The binder covers a long, largely hydrophobic face of a helical PE domain-containing protein from Pseudonocardiaceae, with polar and charged residues along its edges. It is an 87-residue minibinder with two helices joined by a loop. All structures and outcomes here are computed predictions, with no binding measurements behind them.

Target: MGDQFSVQLDRLDSLAGERLPGMAGAMGEALSHLNRVIDETDGAFIAPPSGEADLFAGARTEFRVTTDYLQQVLQDNVGNLELAAKALREIASRYRQADGQG

Starting binder: ESEKIKYPKSAIKEILEEVYDLLKQADAVFDKALEIIASINKTSAEDLERILSVIRDQIFEDTEKVAEALGKVVYSEEEEEEEEEEE

In silico complex, binder last:
Amino acid sequence: MGDQFSVQLDRLDSLAGERLPGMAGAMGEALSHLNRVIDETDGAFIAPPSGEADLFAGARTEFRVTTDYLQQVLQDNVGNLELAAKALREIASRYRQADGQG
Amino acid sequence: ESEKIKYPKSAIKEILEEVYDLLKQADAVFDKALEIIASINKTSAEDLERILSVIRDQIFEDTEKVAEALGKVVYSEEEEEEEEEEE
């Protein structure tokens, strides 16, 4: 008997199995892209030889602070989206057990 | 020190825009999930429902952080050309 309850559980399963993991994957890809940009930029931000003014010291510092912050945000959200997917799967499982679908 | 960031601002801006969009989409998915949970109206998973709500709050905070960072990069991009600011 696939009624309203079964349809709603299927919707939860889709969010948990497809949407949230897909977004976590996209966040992980964005993090990988950011890491490549950081690696390429660090090579370009070479401090001048001793005895010369470093005209880019301030920009280099601000770039590094900003990108460190963004790395943290991306890492946290990959984990949070994966945790949310797991929680939502368990919620659906408990609803099925409570209704006797097991 | 308040100088705008020049180096790979275009790439950083694109990443920030994508992440902002993903965070907004995540919020919409959480809203949908919580609506479905409410329509089912069972109490057998209330502890997990609270975990979802906590995660959604964290996503909102991160969305604000990403928006702030995006604003900084946009201002830096508008004042710099394709090349590094030399002077």

Each step mutates the best design so far, initially the starting binder. Mutations are always in the binder, and the residues they contact belong to the target.

Step 1. Consider V29→W/D62→F. In the first helix, V29 touches target L15, R19 and L20; in the second, D62 meets V73 and hydrogen-bonds to N77. Does the pair raise, lower or preserve binding?

Prediction: It lowers it sharply. W29 adds target M23, but F62 cannot make the hydrogen bond, and binder I37 loses L12 and Y95. Crowding, the lost polar contact or both may be responsible.

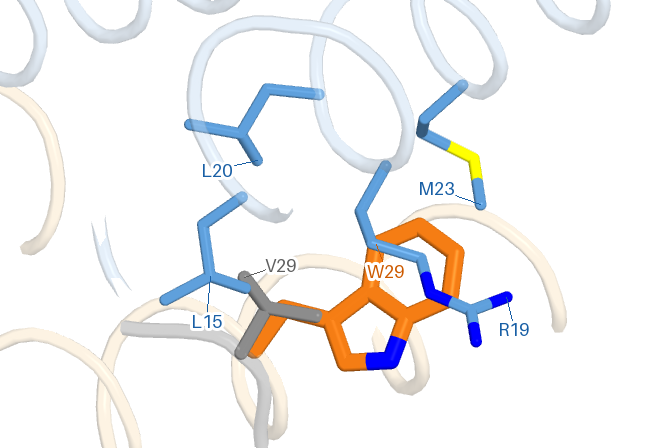
V29→W beside target L15, R19, L20 and M23, with the old side chain gray, the new one orange and target residues blue. The close-ups each come from a single predicted structure, whose polar contacts are dashed; the text follows the consensus of the predictions, so the two can differ.

Step 2. Binder Y7 rests on target F45, E18 grazes A30, and E85 has no steady partner. If we swap in Y7→V/E18→L/E85→G, does the binder hold on any differently?

Prediction: Not really. V7 loses F45, L18 still only grazes A30, and G85 stays clear, so the aromatic contact seems dispensable here. The starting binder stays.

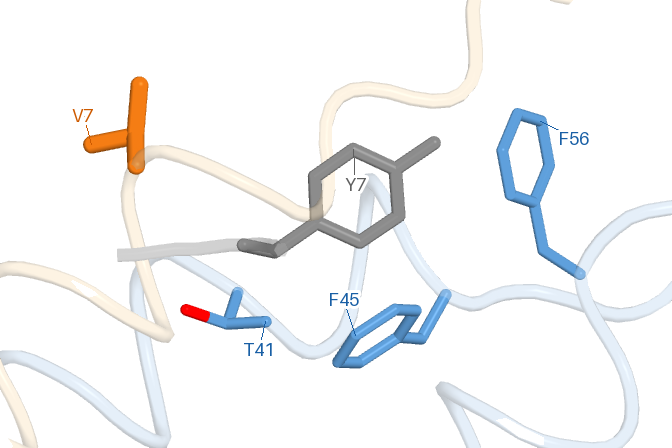
Y7→V with target T41, F45 and F56.

Step 3. Binder I12 lies against target V37 and F63, while E84 and E86 make no lasting contact. What happens to affinity with I12→A/E84→D/E86→K?

Prediction: It holds steady, and the mutations are not kept. A12 loses its partners, but binder P8 gains F45 and E18 gains A30 and a hydrogen bond to H33, perhaps compensating.

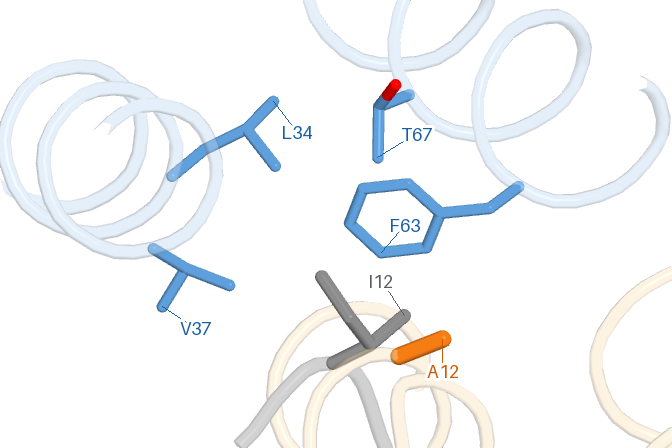
I12→A with target L34, V37, F63 and T67.

Step 4. Consider A33→W/A45→L. Binder A33 faces target L88, and A45, in the loop, touches I91 and R94. Is binding raised, lowered or preserved?

Prediction: Greatly lowered. W33 keeps L88 and L45 adds Y95, but binder V29 loses L15 and I37 loses I91. The added bulk may wedge the helices away from the target.

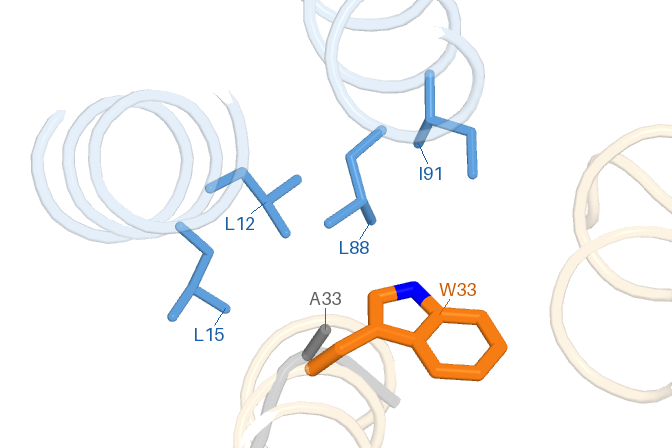
A33→W with target L12, L15, L88 and I91.

Step 5. Binder A33 touches target L88, and L48, in the second helix, lies on E90, I91 and R94. Does swapping in A33→W/L48→A change the binder's hold?

Prediction: Yes, it is far weaker. The model cannot place the binder reliably, so there are no contacts to read. Tryptophan at 33 is a suspect shared with step 4, though it is never tested alone.

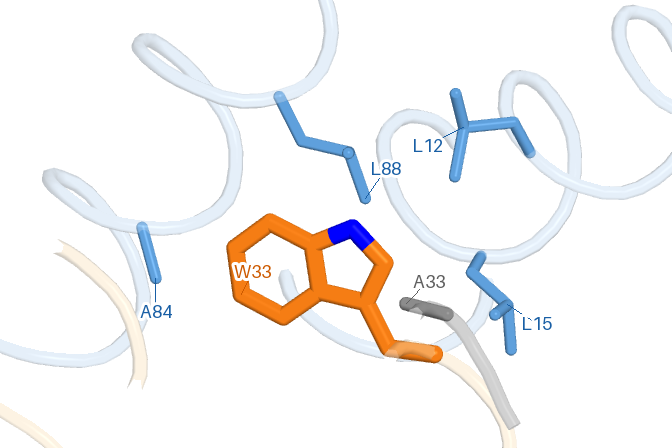
A33→W with target L12, L15, A84 and L88.

Step 6. Binder P8 touches target V37, T41 and F63, I15 touches H33 and L34, and S39 hydrogen-bonds to Q8. What happens to affinity with P8→A/I15→V/S39→K?

Prediction: It rises, making this the best design so far. A8 trades V37 for F45, V15 adds L70, binder K4 reaches A44, and Y7 hydrogen-bonds to E40. Replacing proline may let the helix settle more closely, outweighing K39's position near the like-charged target R11, but no mutation can take sole credit.

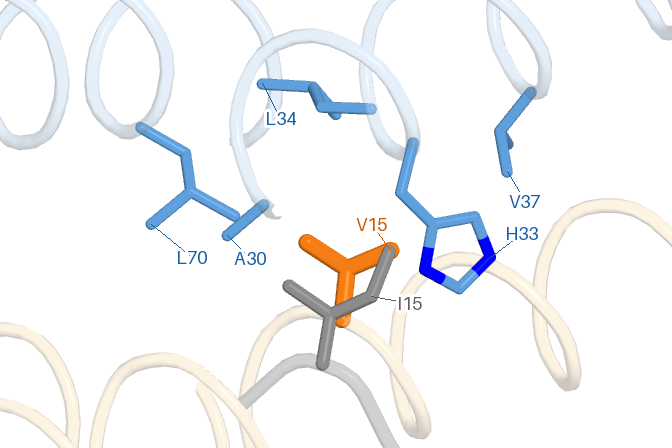
I15→V with target A30, H33, L34, V37 and L70.

Step 7. Consider L22→Q/I55→E. Binder L22 covers target A26 and M27, and I55 covers N80, L83 and A84. Does binding rise, fall or stay level?

Prediction: It falls. Q22 keeps its partners and hydrogen-bonds to the A26 backbone, while E55 hydrogen-bonds to N80 but leaves L83 and A84. The new bonds probably do not repay placing polar groups on a nonpolar surface.

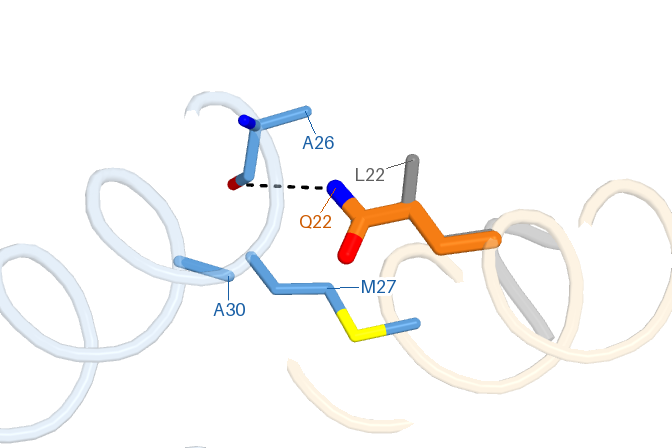
L22→Q with target A26, M27 and A30.

Step 8. Binder A8 sits among target T41, F45 and F63, while E18 touches A30 and hydrogen-bonds to H33. With A8→E/E18→H, does the binder hold on differently?

Prediction: Yes, much more weakly. The binder shifts, taking E8 to target I91, Y95 and a salt bridge with R94, and leaving H18 without a steady partner. A charge probably suits A8's original, aromatic surroundings poorly.

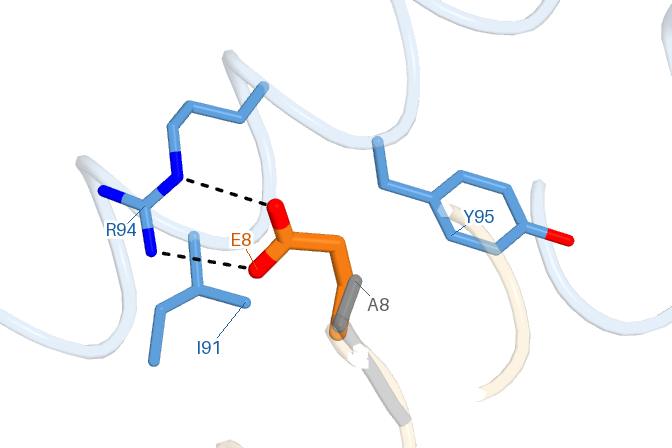
A8→E with target I91, R94 and Y95, the old binder laid onto the new pose.

Step 9. Binder K9 brushes target A59, and E18 meets A30 and H33. What does K9→E/E18→D do to affinity?

Prediction: Affinity falls. Neither new residue holds a contact, and binder V15 and V19 lose L70. Aspartate's shorter reach and weaker preference for helices may contribute, as may the charge reversal at 9.

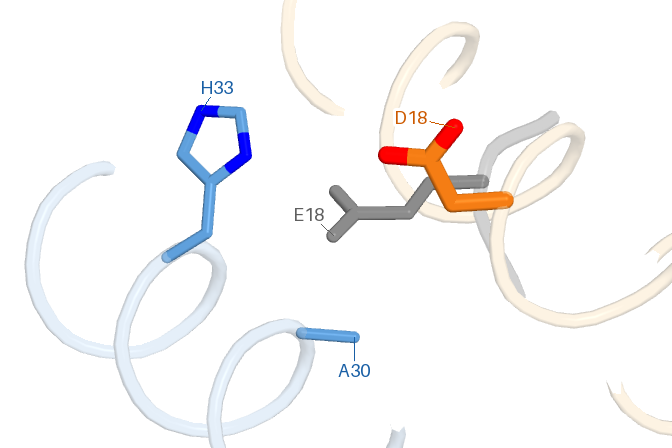
E18→D with target A30 and H33.

Step 10. Consider S2→V/L16→F. Binder S2 skims target F56, and L16 lies against T66 and L70. Does this raise, lower or preserve binding?

Prediction: It lowers it. V2 now rests on F56 and F16 keeps both partners, so the contacts do not explain the decline.

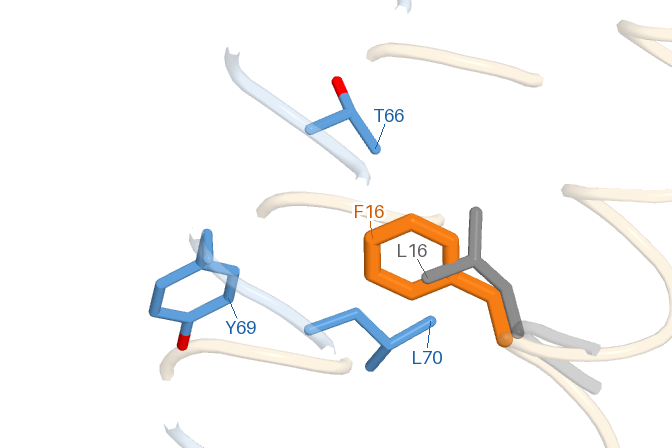
L16→F with target T66, Y69 and L70.

Step 11. Binder D47 forms a salt bridge with target R94, and L48 covers E90, I91 and R94. If we swap in D47→E/L48→Y, does the hold change?

Prediction: Yes, it loosens. E47 loses the salt bridge, and Y48 trades E90 for Y95. The longer acid and larger ring may both disturb a close fit around the arginine.

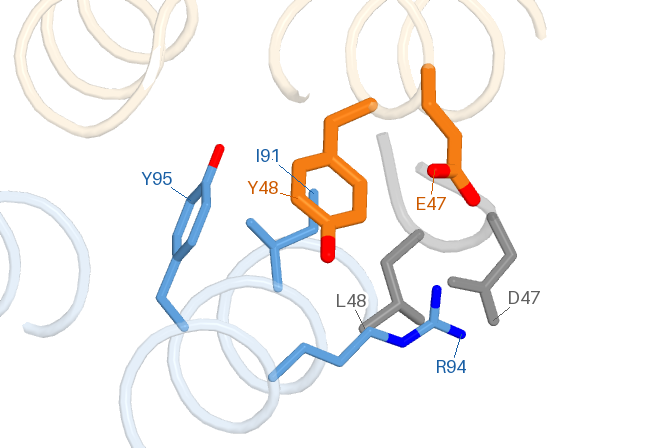
D47→E/L48→Y with target I91, R94 and Y95, the old binder laid onto the new pose.

Step 12. Binder E1 brushes target G43 and A44, while V15 contacts H33, L34 and L70. What happens to affinity with E1→K/V15→S?

Prediction: It holds steady, so the step 6 design stays. K1 grazes F56, S15 only skims L34 and L70, and binder E18 loses its hydrogen bond to H33. Neither that bond nor close packing at 15 appears essential.

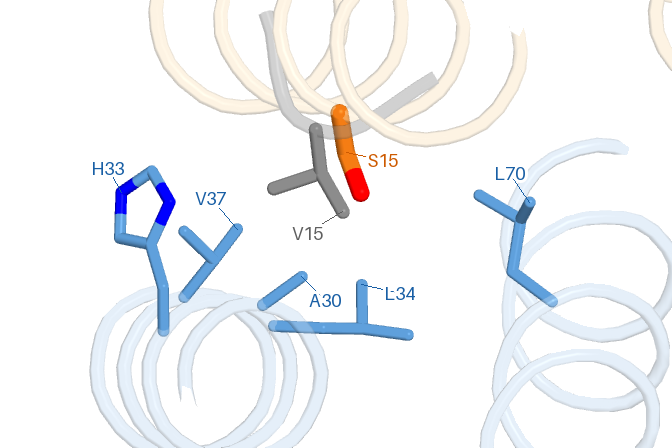
V15→S with target A30, H33, L34, V37 and L70.

Step 13. Consider A33→S/I51→E. Binder A33 meets target L88, and I51 lightly touches L83. Is binding raised, lowered or preserved?

Prediction: Lowered. S33 keeps L88, E51 loses L83, and binder F30 loses L20. A hydroxyl among leucines may be costly, though the glutamate could also be responsible.

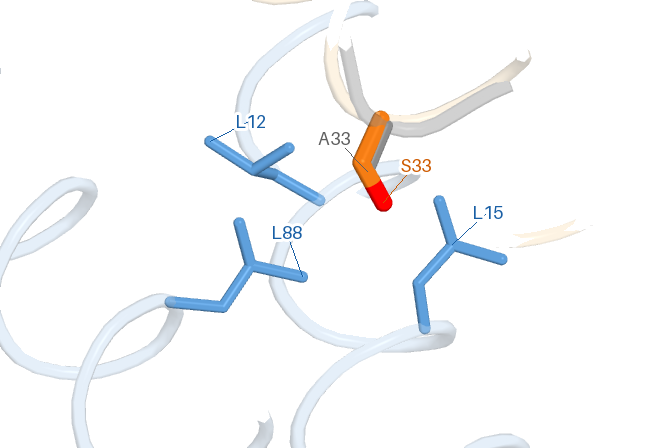
A33→S with target L12, L15 and L88.

Step 14. Binder L52 contacts target A84 and I91, while D62 touches V73 and hydrogen-bonds to N77. Does the L52→V/D62→E variant hold on any differently?

Prediction: Yes, less well. V52 trades both partners for L88, and E62 keeps its contacts but approaches the like-charged target D76. Poorer filling by valine or charge repulsion could explain the loss.

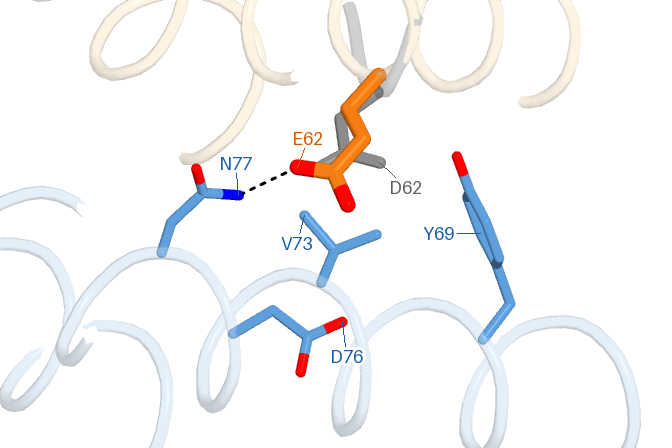
D62→E with target Y69, V73, D76 and N77.

Step 15. Binder I36 touches target Q8, R11 and L12; loop residue K42 lies on F5 and Y95 and forms a salt bridge with D99. What happens to affinity with I36→M/K42→L?

Prediction: It drops. M36 trades Q8 and L12 for L15, while L42 gains R94 but loses F5 and the salt bridge. This end of the interface probably fits less snugly.

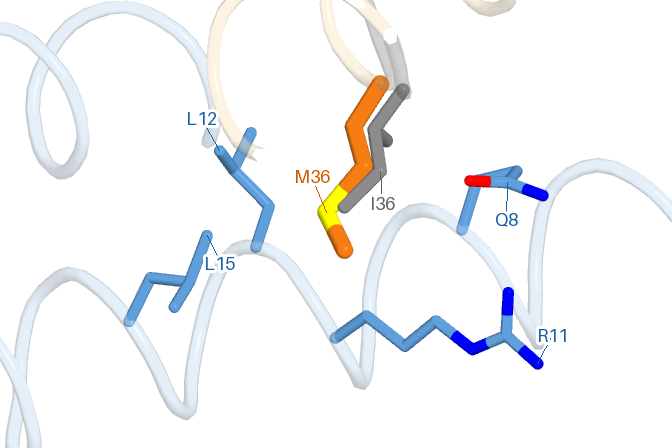
I36→M with target Q8, R11, L12 and L15.

Step 16. Consider I12→L/D62→E. Binder I12 now touches target T67, and D62 meets V73 and N77. Does the pair raise, lower or preserve binding?

Prediction: It raises it, and this becomes the best design so far. L12 moves onto F63 and T66, where its different branching may fit better. E62 makes the same contacts as in step 14, which hints that L52→V hurt there and I12→L helps here, although neither is tested alone.

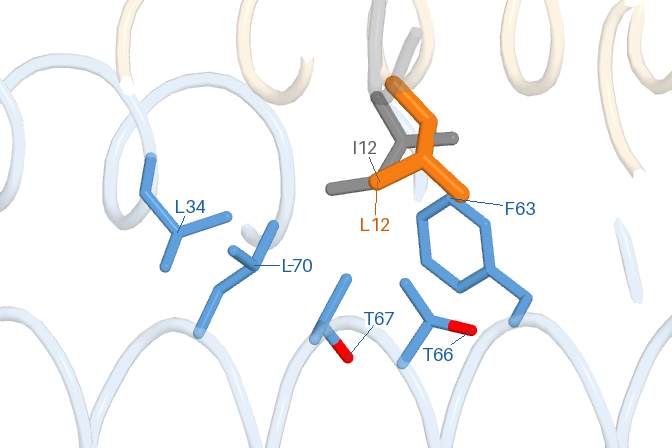
I12→L with target L34, F63, T66, T67 and L70.

Step 17. Binder L16 touches target T66 and L70, F30 sits among L20, L81 and A84, and V66 grazes Y69 and L70. If we swap in L16→P/F30→Y/V66→I, does the hold change?

Prediction: Yes, it weakens greatly. P16 loses T66, Y30 keeps its partners, and I66 meets its own more firmly. Proline may distort the first helix, and tyrosine brings a hydroxyl into a nonpolar site.

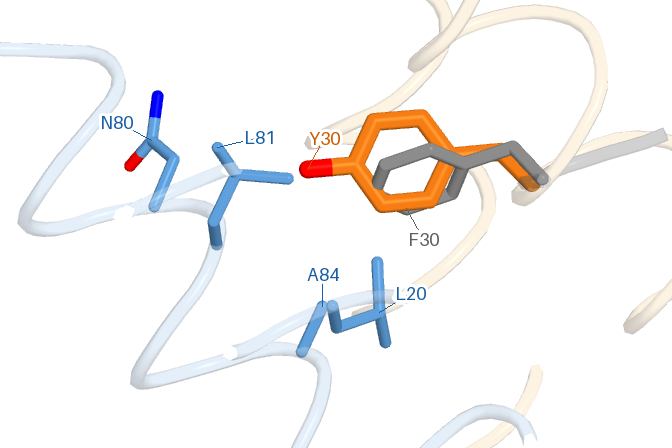
F30→Y with target L20, N80, L81 and A84.

Step 18. Binder I5 contacts target F45 and F56, K32 touches L15 near the like-charged R11, and K42 lies on F5 and Y95. What happens to affinity with I5→V/K32→S/K42→N?

Prediction: It barely changes, and the mutations are not kept. V5 retains both rings, S32 removes the repulsion but only skims L15, and N42 keeps just Y95. Small gains and losses may cancel.

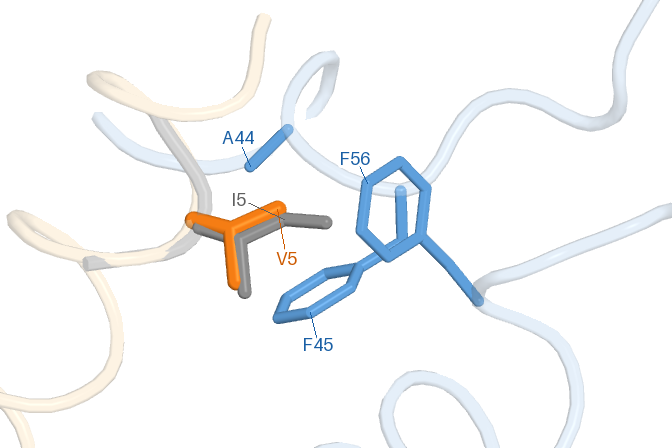
I5→V with target A44, F45 and F56.

The best design overall comes from step 16. It carries P8→A/I12→L/I15→V/S39→K/D62→E and is predicted to bind far better than the starting binder, with a confidently modelled interface.

Final binder: ESEKIKYAKSALKEVLEEVYDLLKQADAVFDKALEIIAKINKTSAEDLERILSVIRDQIFEETEKVAEALGKVVYSEEEEEEEEEEE

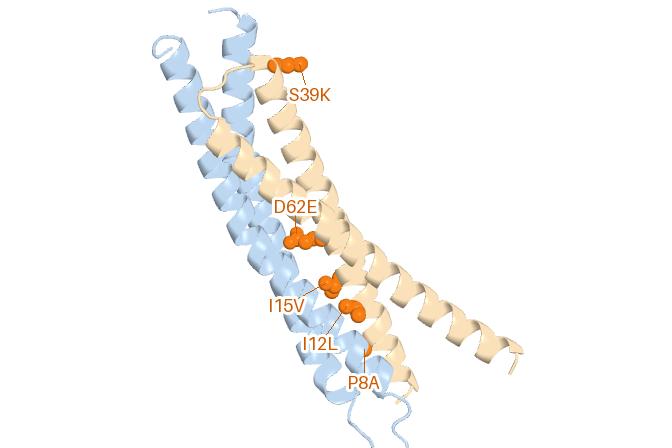
The final complex, with the target pale blue, the binder pale orange and side chains that differ from the start as orange spheres.

For this target, the predictions favor a continuous hydrophobic strip with closely matched side chains, though grouped mutations make each preference an inference. Along the binder's first helix, that means alanine at 8 by target F45, leucine at 12 and 16 by F63, T66 and L70, and leucine at 22 by M27. Farther along, they favor valine at 29, phenylalanine at 30 among target L20, L81 and A84, alanine at 33 against L88, and isoleucine at 36 by L12.

On the second helix, binder L48, L52 and I55 cover the target from L83 to I91. Polar partners suit the edges: aspartate at 47 for target R94, and an acid at 62 for N77. Binder positions 5, 7, 15, 32 and 42 appear to have some latitude.

The predictions argue against tryptophan at binder positions 29 or 33, a charge at 8, proline at 16, and polar replacements at 22, 33 or 55. Even a new hydrogen bond or salt bridge can accompany weaker predicted binding when the surrounding packing is disturbed.